Designing an antibody Fv against thioredoxin

How can one binding surface suit a site where acidic side chains, an arginine and nonpolar groups all lie close together? Covering a charge costs it its surrounding water, while covering a nonpolar patch demands a matching shape. This is the problem posed by a site on thioredoxin from Pseudomonadota.

Target sequence: MYHIHDETKGLIFDVTEESFQKQVIEASHIKPILVDFWADWCAPCRMLTPILETAVAEYAGSWYLAKVEVDDNMRLAGHYKLRGFPTVLLFKDGEIIGRFASAKPLHWVREFIDEHL

Starting Fv: VH: EVQLVQSGAEVKKPGSSVKVSCKASGYTFTDYVMHWVRQAPGQGLEWIGEIIIVYGYTKYNQKFKDRATLTVDKSTSTAYMELSSLRSEDTAVYYCARDLSWENSLVFGVWGQGTLVTVSS VL: DIQMTQSPSSVSASVGDRVTITCKASQSISSYLAWYQQKPGKSPKLLIYKVGNLQSGVPSRFSDSGSGTDFTLTISSLQPEDFATYFCQQHRKLPVTFGGGTKVEIK

Structure prediction before any mutation:
């Protein structure tokens, strides 16, 4: 998935219902985790993905990007009461400290990150 | 009325390149994803790739990654597909196709009329 | 990649016949399947998407069913204008993939 963005190696990972506690909740006590709930059939999700990949590379490991494919992880989408896709949740110290929905341009994502971290 | 109008048929020699145009009208060009699909004579349909027009972001079927290039000209609402290093097996009708909606962006509700590309010596 | 296997490759039928075309995915695509009709010399035309969603202007004699990996298109009473080739397409994941097609011919 990330061979064309070597600078994101180790910064982006897939998360499931089974791994969410460890890879997001617990991991967010070490570094913030931005969680992207997405699906291939969702055009705004496909538009947002390269923007988030660019952003996570620019911040050089200050936070990590977790990707949750919604059709394989519907219980997570239900648990967080997601109303549409994409939906992005920012976790720090085990808590949601920010969220947004819909595709956003890169400058907006930068401001969102800077405002919350 | 939503329309996709493609450039005319082309005859090419092996090793050359072809660039097919697809002029869109009747909708906001940058709000949709443009896809390209081909069909060899008597064969099925094969997805070449997509371009997310507002960002110029492309995704290609791995089969075509090294030879296909998708671009757009937003000022003329025109999408382009270029295929290089042509072989005889690239002889096909090439279609542009617009997605249906945000929630069904991999479904092709509007198709161009097709452009026959014939590769022969 | 998700492989789509469509059968039969052709069927000979008469006006009024019930025609059934099947499509099988190599892994689950949930209900993200579309059907297209293509007449000779024409571009494909979308009939149905996301199982059960009939495109506007498509006659009600066209229906589909299935979930997961096994899907069926049914034409309940074949009309003269229905002689064409039909393709299924999964639209869950990139790259999108198509079945090999089923040609519906006059008996």
């Amino acid at each position: 998935m990330y061979h064309i963005h070597d600078e994101t190696k180790g910064l982006i990972f897939d998360v499931t219902e089974e791994s969410f506690q460890k890879q997001v909740i617990e991991a967010s006590h070490i570094k913030p985790i931005l969680v992207d709930f997405w699906a291939d059939w969702c055009a705004p999700c496909r538009m947002l993905t390269p923007i988030l990949e660019t952003a996570v590379a620019e911040y050089a490991g200050s936070w990590y990007l977790a990707k949750v494919e919604v059709d394989d992880n519907m219980r997570l989408a239900g648990h967080y009461k997601l109303r549409g896709f994409p939906t992005v949740l920012l976790f720090k110290d085990g808590e949601i400290i920010g969220r947004f929905a819909s595709a956003k341009p890169l400058h907006w994502v930068r401001e969102f990150i800077d405002e919350h971290l | 009325e939503v329309q996709l109008v493609q450039s005319g048929a082309e005859v090419k020699k092996p090793g050359s390149s072809v660039k097919v145009s697809c002029k869109a009208s009747g909708y906001t060009f940058t709000d949709y994803v443009m896809h390209w699909v081909r069909q060899a004579p008597g064969q099925g349909l094969e997805w070449i790739g997509e371009i997310i027009i507002v960002y110029g972001y492309t995704k290609y079927n791995q089969k075509f990654k090294d030879r296909a290039t998708l671009t757009v000209d937003k000022s003329t609402s025109t999408a382009y597909m270029e295929l290089s290093s042509l072989r005889s097996e690239d002889t096909a009708v090439y279609y542009c196709a617009r997605d249906l909606s945000w929630e069904n962006s991999l479904v092709f509700g509007v198709w161009g009329q097709g452009t026959l590309v014939t590769v022969s010596s | 990649d998700i492989q789509m296997t469509q059968s039969p490759s052709s069927v000979s039928a008469s006006v009024g016949d019930r025609v059934t075309i099947t499509c099988k995915a190599s892994q689950s695509i949930s209900s993200y399947l579309a059907w297209y009709q293509q007449k000779p010399g024409k571009s494909p035309k979308l009939l149905i998407y996301k199982v059960g969603n009939l495109q506007s202007g498509v006659p009600s004699r066209f229906s589909d069913s299935g979930s997961g990996t096994d899907f069926t298109l049914t034409i309940s009473s074949l009309q003269p204008e229905d002689f064409a080739t039909y393709f299924c397409q999964q639209h869950r994941k990139l790259p999108v993939t198509f079945g090999g097609g089923t040609k519906v011919e006059i008996k």

Every structure here, and every gain or loss, is computed rather than measured. Binder residues are marked VH or VL and numbered sequentially along each chain; unmarked residues belong to the target. Each variant is made from, and compared with, the best design so far, called the parent.

What happens when VL lysine 93 changes to tryptophan and VL leucine 94 to isoleucine? Both lie in CDR-L3, where the lysine only grazes target Asp40 and the leucine backbone hydrogen-bonds to it. The variant is superior by the score and becomes the parent. VL Trp93 rests against Trp38, Asp40 and Glu69, while VL Ile94 keeps the backbone bond and adds contact with Asp40 and Arg46. A few VH contacts also shift. The added packing probably helps, though neither mutation can take the credit alone.

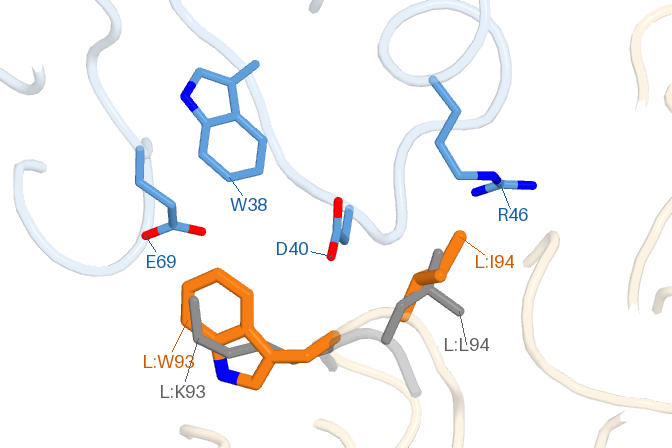
VL lysine 93 to tryptophan and leucine 94 to isoleucine, with old side chains gray, new ones orange, and target Trp38, Asp40, Arg46 and Glu69 blue. Dashes in these pictures mark polar contacts in a single prediction; only those that persist from model to model count as bonds in the text.

How does VL tryptophan 93 to tyrosine fare, replacing the ring that covers Trp38, Asp40 and Glu69? By the score it is inferior, so tryptophan stays. The tyrosine only brushes Asp40 and Asp72, suggesting that its smaller ring cannot span the same surface.

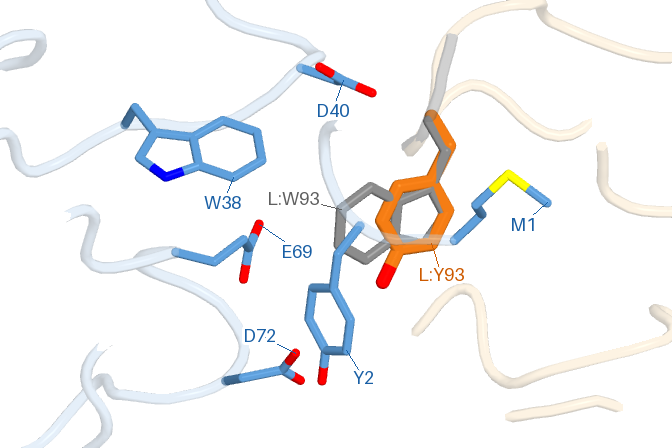
VL tryptophan 93 to tyrosine, near target Trp38, Asp40, Glu69 and Asp72.

What follows from VH isoleucine 52 to glutamate with VL tyrosine 32 to arginine? The isoleucine, in CDR-H2, touches Ala43; the tyrosine, in CDR-L1, lies against Trp41 and Asp71 and hydrogen-bonds to both. The pair is far inferior by the score and is dropped. No reliable binding arrangement emerges. Placing charges where neutral side chains made close contact may be costly, but the two effects cannot be separated.

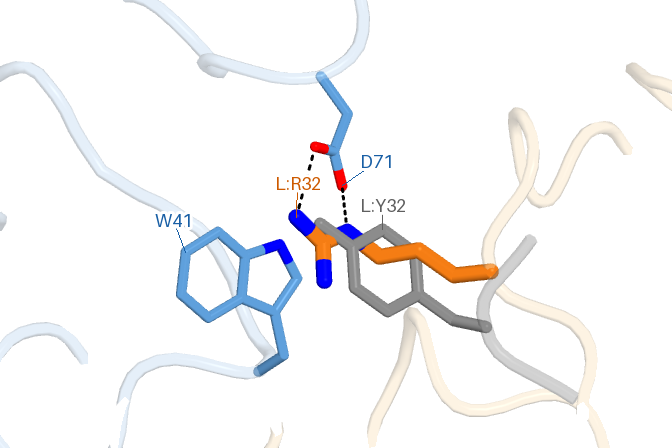
VL tyrosine 32 to arginine, with target Trp41 and Asp71.

And VL tyrosine 32 to phenylalanine with VL arginine 92 to isoleucine? The tyrosine bonds to Trp41 and Asp71, and the CDR-L3 arginine forms salt bridges with Glu69 and Asp72. This variant is far inferior by the score, leaving the parent in place. Its position on the target is uncertain. Removing both a hydroxyl and a positive charge plausibly leaves the acidic patch short of partners.

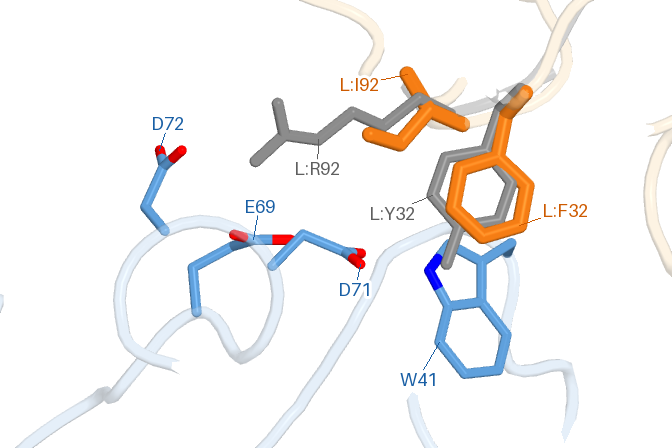
VL tyrosine 32 to phenylalanine and arginine 92 to isoleucine, overlaid on the parent's pose beside target Trp41, Glu69, Asp71 and Asp72.

What does VL tryptophan 93 to leucine do at the contact with Trp38, Asp40 and Glu69? The score marks it far inferior, and the parent stands. No dependable complex is predicted. Leucine is nonpolar but lacks a broad, flat ring, so hydrophobicity alone seems insufficient here.

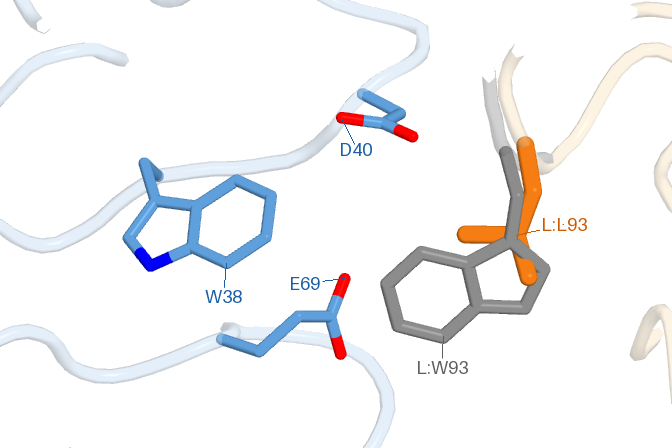
VL tryptophan 93 to leucine, with target Trp38, Asp40 and Glu69.

What about VH valine 54 to alanine, at a CDR-H2 position with no consistent target contact? It is superior by the score and is carried forward. The alanine makes no lasting contact either, but nearby VH Ile52 now reaches Met47. A smaller side chain may let the loop settle differently, although direct contacts do not explain the gain.

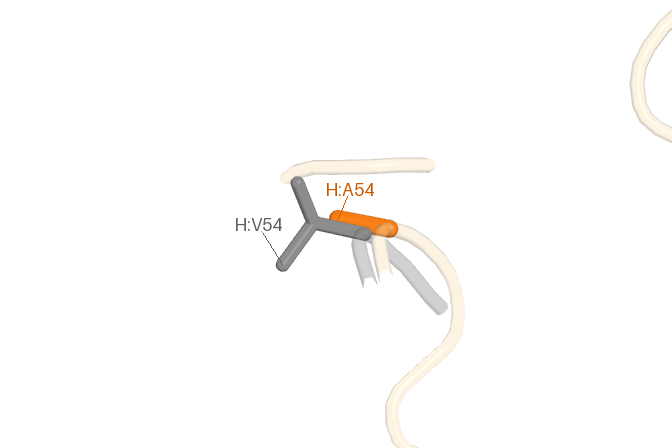
VH valine 54 to alanine, with no target residue near enough to draw.

How does the design respond to VH glutamate 50 to tyrosine plus VH tryptophan 102 to phenylalanine? The CDR-H2 glutamate forms a salt bridge with Arg46, and the CDR-H3 tryptophan covers the helical residues Ala43 and Pro44. The result is far inferior by the score and is set aside. The Fv cannot be placed with confidence. Loss of the charge pair, the smaller ring, or both could be responsible.

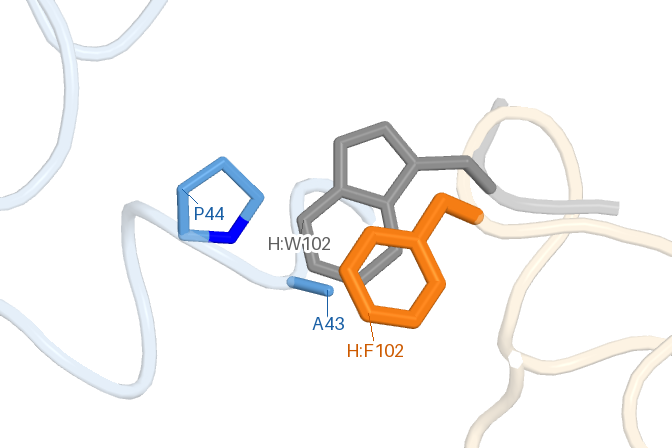
VH tryptophan 102 to phenylalanine, superimposed on the parent's pose by target Ala43 and Pro44.

What comes of VL arginine 92 to asparagine, at the salt bridges to Glu69 and Asp72? The variant is far inferior by the score, so arginine remains. There is no trustworthy pose to inspect, but a short, neutral amide is probably a poor substitute for a long cation between two carboxylates.

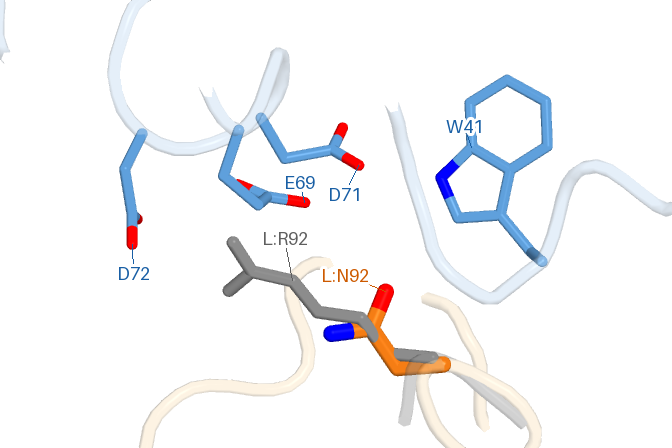
VL arginine 92 to asparagine, overlaid on the parent's pose near target Glu69 and Asp72.

Where does VH tyrosine 57 to phenylalanine lead? This CDR-H2 tyrosine lies against Arg46 and Met47 and hydrogen-bonds to the Arg46 backbone. The variant proves superior by the score and is the new parent. Phenylalanine gives up the hydrogen bond, keeps both packing partners and adds Pro50. Nonpolar fit along this helix appears to be worth more than the hydroxyl.

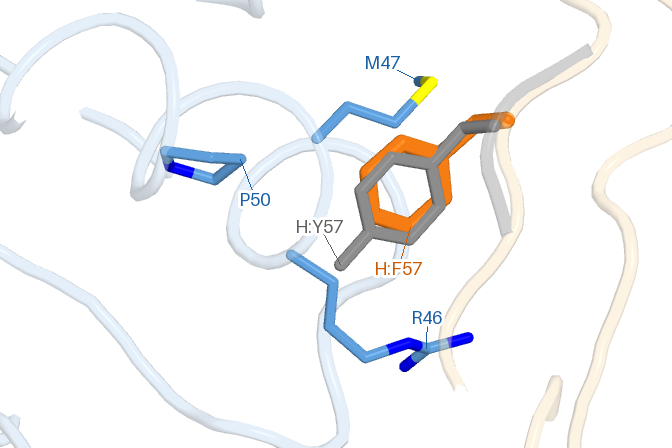
VH tyrosine 57 to phenylalanine, with target Arg46, Met47 and Pro50.

What if VH isoleucine 52 to leucine accompanies VL tryptophan 93 to tyrosine? In this parent, the isoleucine touches Ala43 and Met47, and the tryptophan touches Glu69. By the score the combination is far inferior, and it is not kept. The leucine trades Ala43 for Arg46, and the tyrosine scarcely reaches Asp40 and Asp72. Despite some new contacts elsewhere, VL Arg92 loses its bridge to Glu69 and VL Tyr32 its bond to Trp41. The tyrosine was unfavorable alone and likely contributes; the leucine's share is unknown.

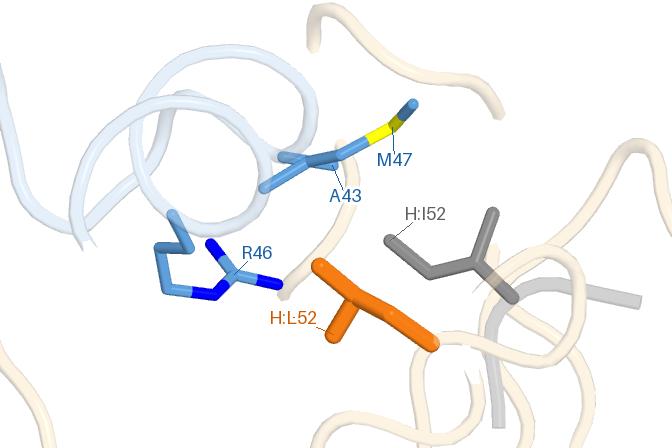
VH isoleucine 52 to leucine, with target Ala43, Arg46 and Met47.

How do VL histidine 91 to tyrosine and VL arginine 92 to asparagine fare together? The CDR-L3 histidine just skims Trp41, while the arginine pairs with Glu69 and Asp72. This variant is far inferior by the score and is discarded. It yields no convincing pose. The asparagine mutation did similar damage by itself, so little can be learned about VL position 91.

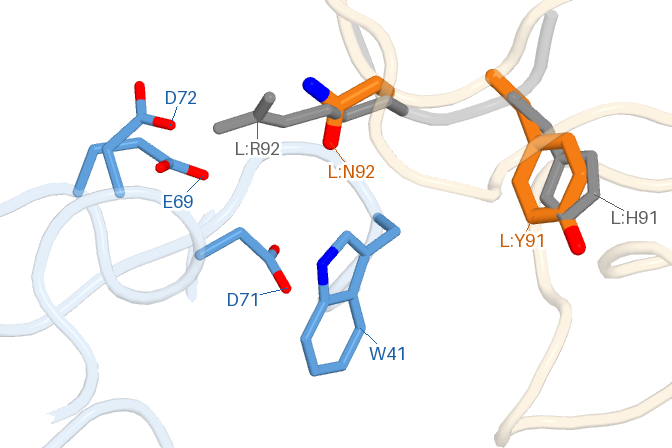
VL histidine 91 to tyrosine and arginine 92 to asparagine, placed on the parent's pose beside target Trp41, Glu69 and Asp72.

What is the effect of VH serine 105 to lysine? This CDR-H3 serine hydrogen-bonds to Arg46 and the Trp41 backbone. The mutant is far inferior by the score, and serine is retained. Its binding geometry is unresolved, but a long, positive side chain could crowd this spot and repel Arg46.

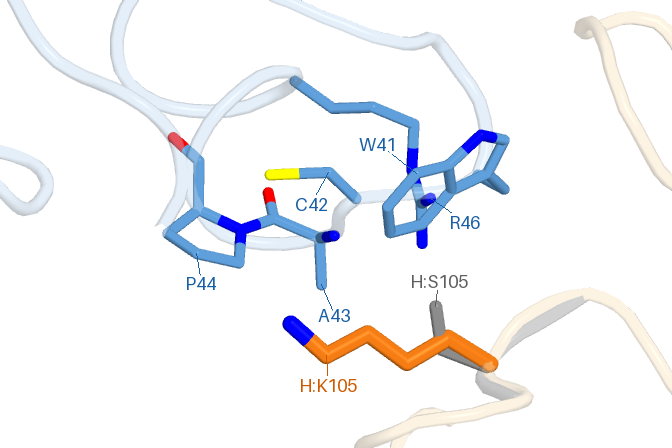
VH serine 105 to lysine, overlaid on the parent's pose among target Trp41, Cys42, Ala43, Pro44 and Arg46.

How does VL arginine 92 to lysine compare, keeping a positive charge opposite Glu69 and Asp72? It is far inferior by the score, and the parent holds. Lysine bridges to Asp72 and touches Asp71, but the Glu69 bridge is gone. Arginine's broad guanidinium group seems better able to engage both acids.

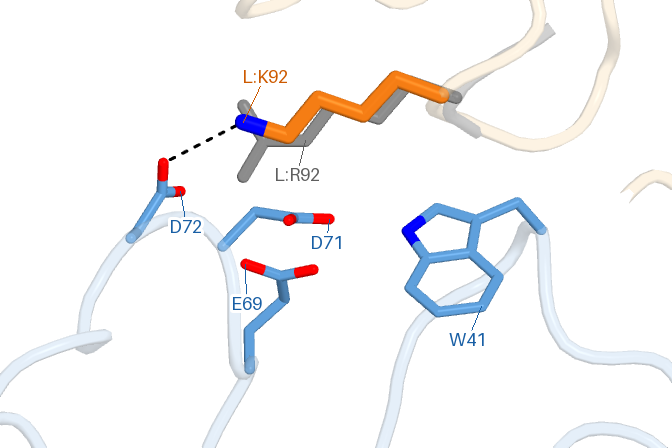
VL arginine 92 to lysine, with target Glu69, Asp71 and Asp72.

What happens with VL tryptophan 93 to lysine, which returns the starting residue in place of the ring against Glu69? The score rates it far inferior, so tryptophan is kept. Lysine forms salt bridges with Glu69 and Asp72, but VH contacts rearrange, and VH Ser105 loses its bond to the Trp41 backbone. The new charge pairs apparently do not repay the lost ring and these shifts.

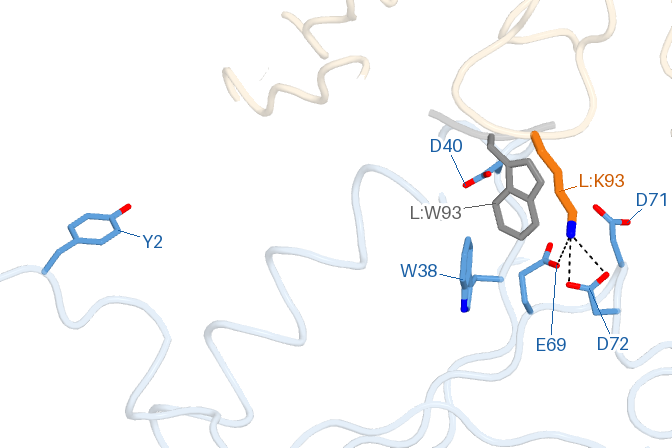
VL tryptophan 93 to lysine, near target Trp38, Asp40, Glu69 and Asp72.

The best design overall carries VH Ala54, VH Phe57, VL Trp93 and VL Ile94. It is far superior to the start by the score, and its interface is predicted with confidence.

Final Fv: VH: EVQLVQSGAEVKKPGSSVKVSCKASGYTFTDYVMHWVRQAPGQGLEWIGEIIIAYGFTKYNQKFKDRATLTVDKSTSTAYMELSSLRSEDTAVYYCARDLSWENSLVFGVWGQGTLVTVSS VL: DIQMTQSPSSVSASVGDRVTITCKASQSISSYLAWYQQKPGKSPKLLIYKVGNLQSGVPSRFSDSGSGTDFTLTISSLQPEDFATYFCQQHRWIPVTFGGGTKVEIK

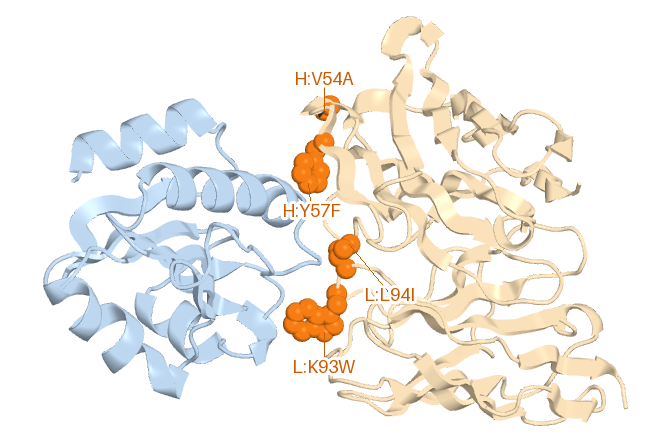
The whole final complex, with the target pale blue, the binder pale orange and side chains changed from the start as orange spheres.

For this target, the predictions favor specific polar partners: VL Arg92 between Glu69 and Asp72, VL Tyr32 at Trp41 and Asp71, VH Glu50 opposite Arg46, and small VH Ser105 bonding to Trp41 and Arg46. They favor nonpolar cover for the helix from Ala43 to Pro50, supplied by VH Ile52, Tyr55, Phe57 and Trp102, with a small alanine at VH position 54. In CDR-L3, they prefer the large ring of VL Trp93, alongside VL Ile94 at Asp40 and Arg46. Several of these roles rest only on contacts or paired mutations. The clearest predicted things to avoid are asparagine or lysine at VL position 92, tyrosine, leucine or lysine at VL position 93, and lysine at VH position 105.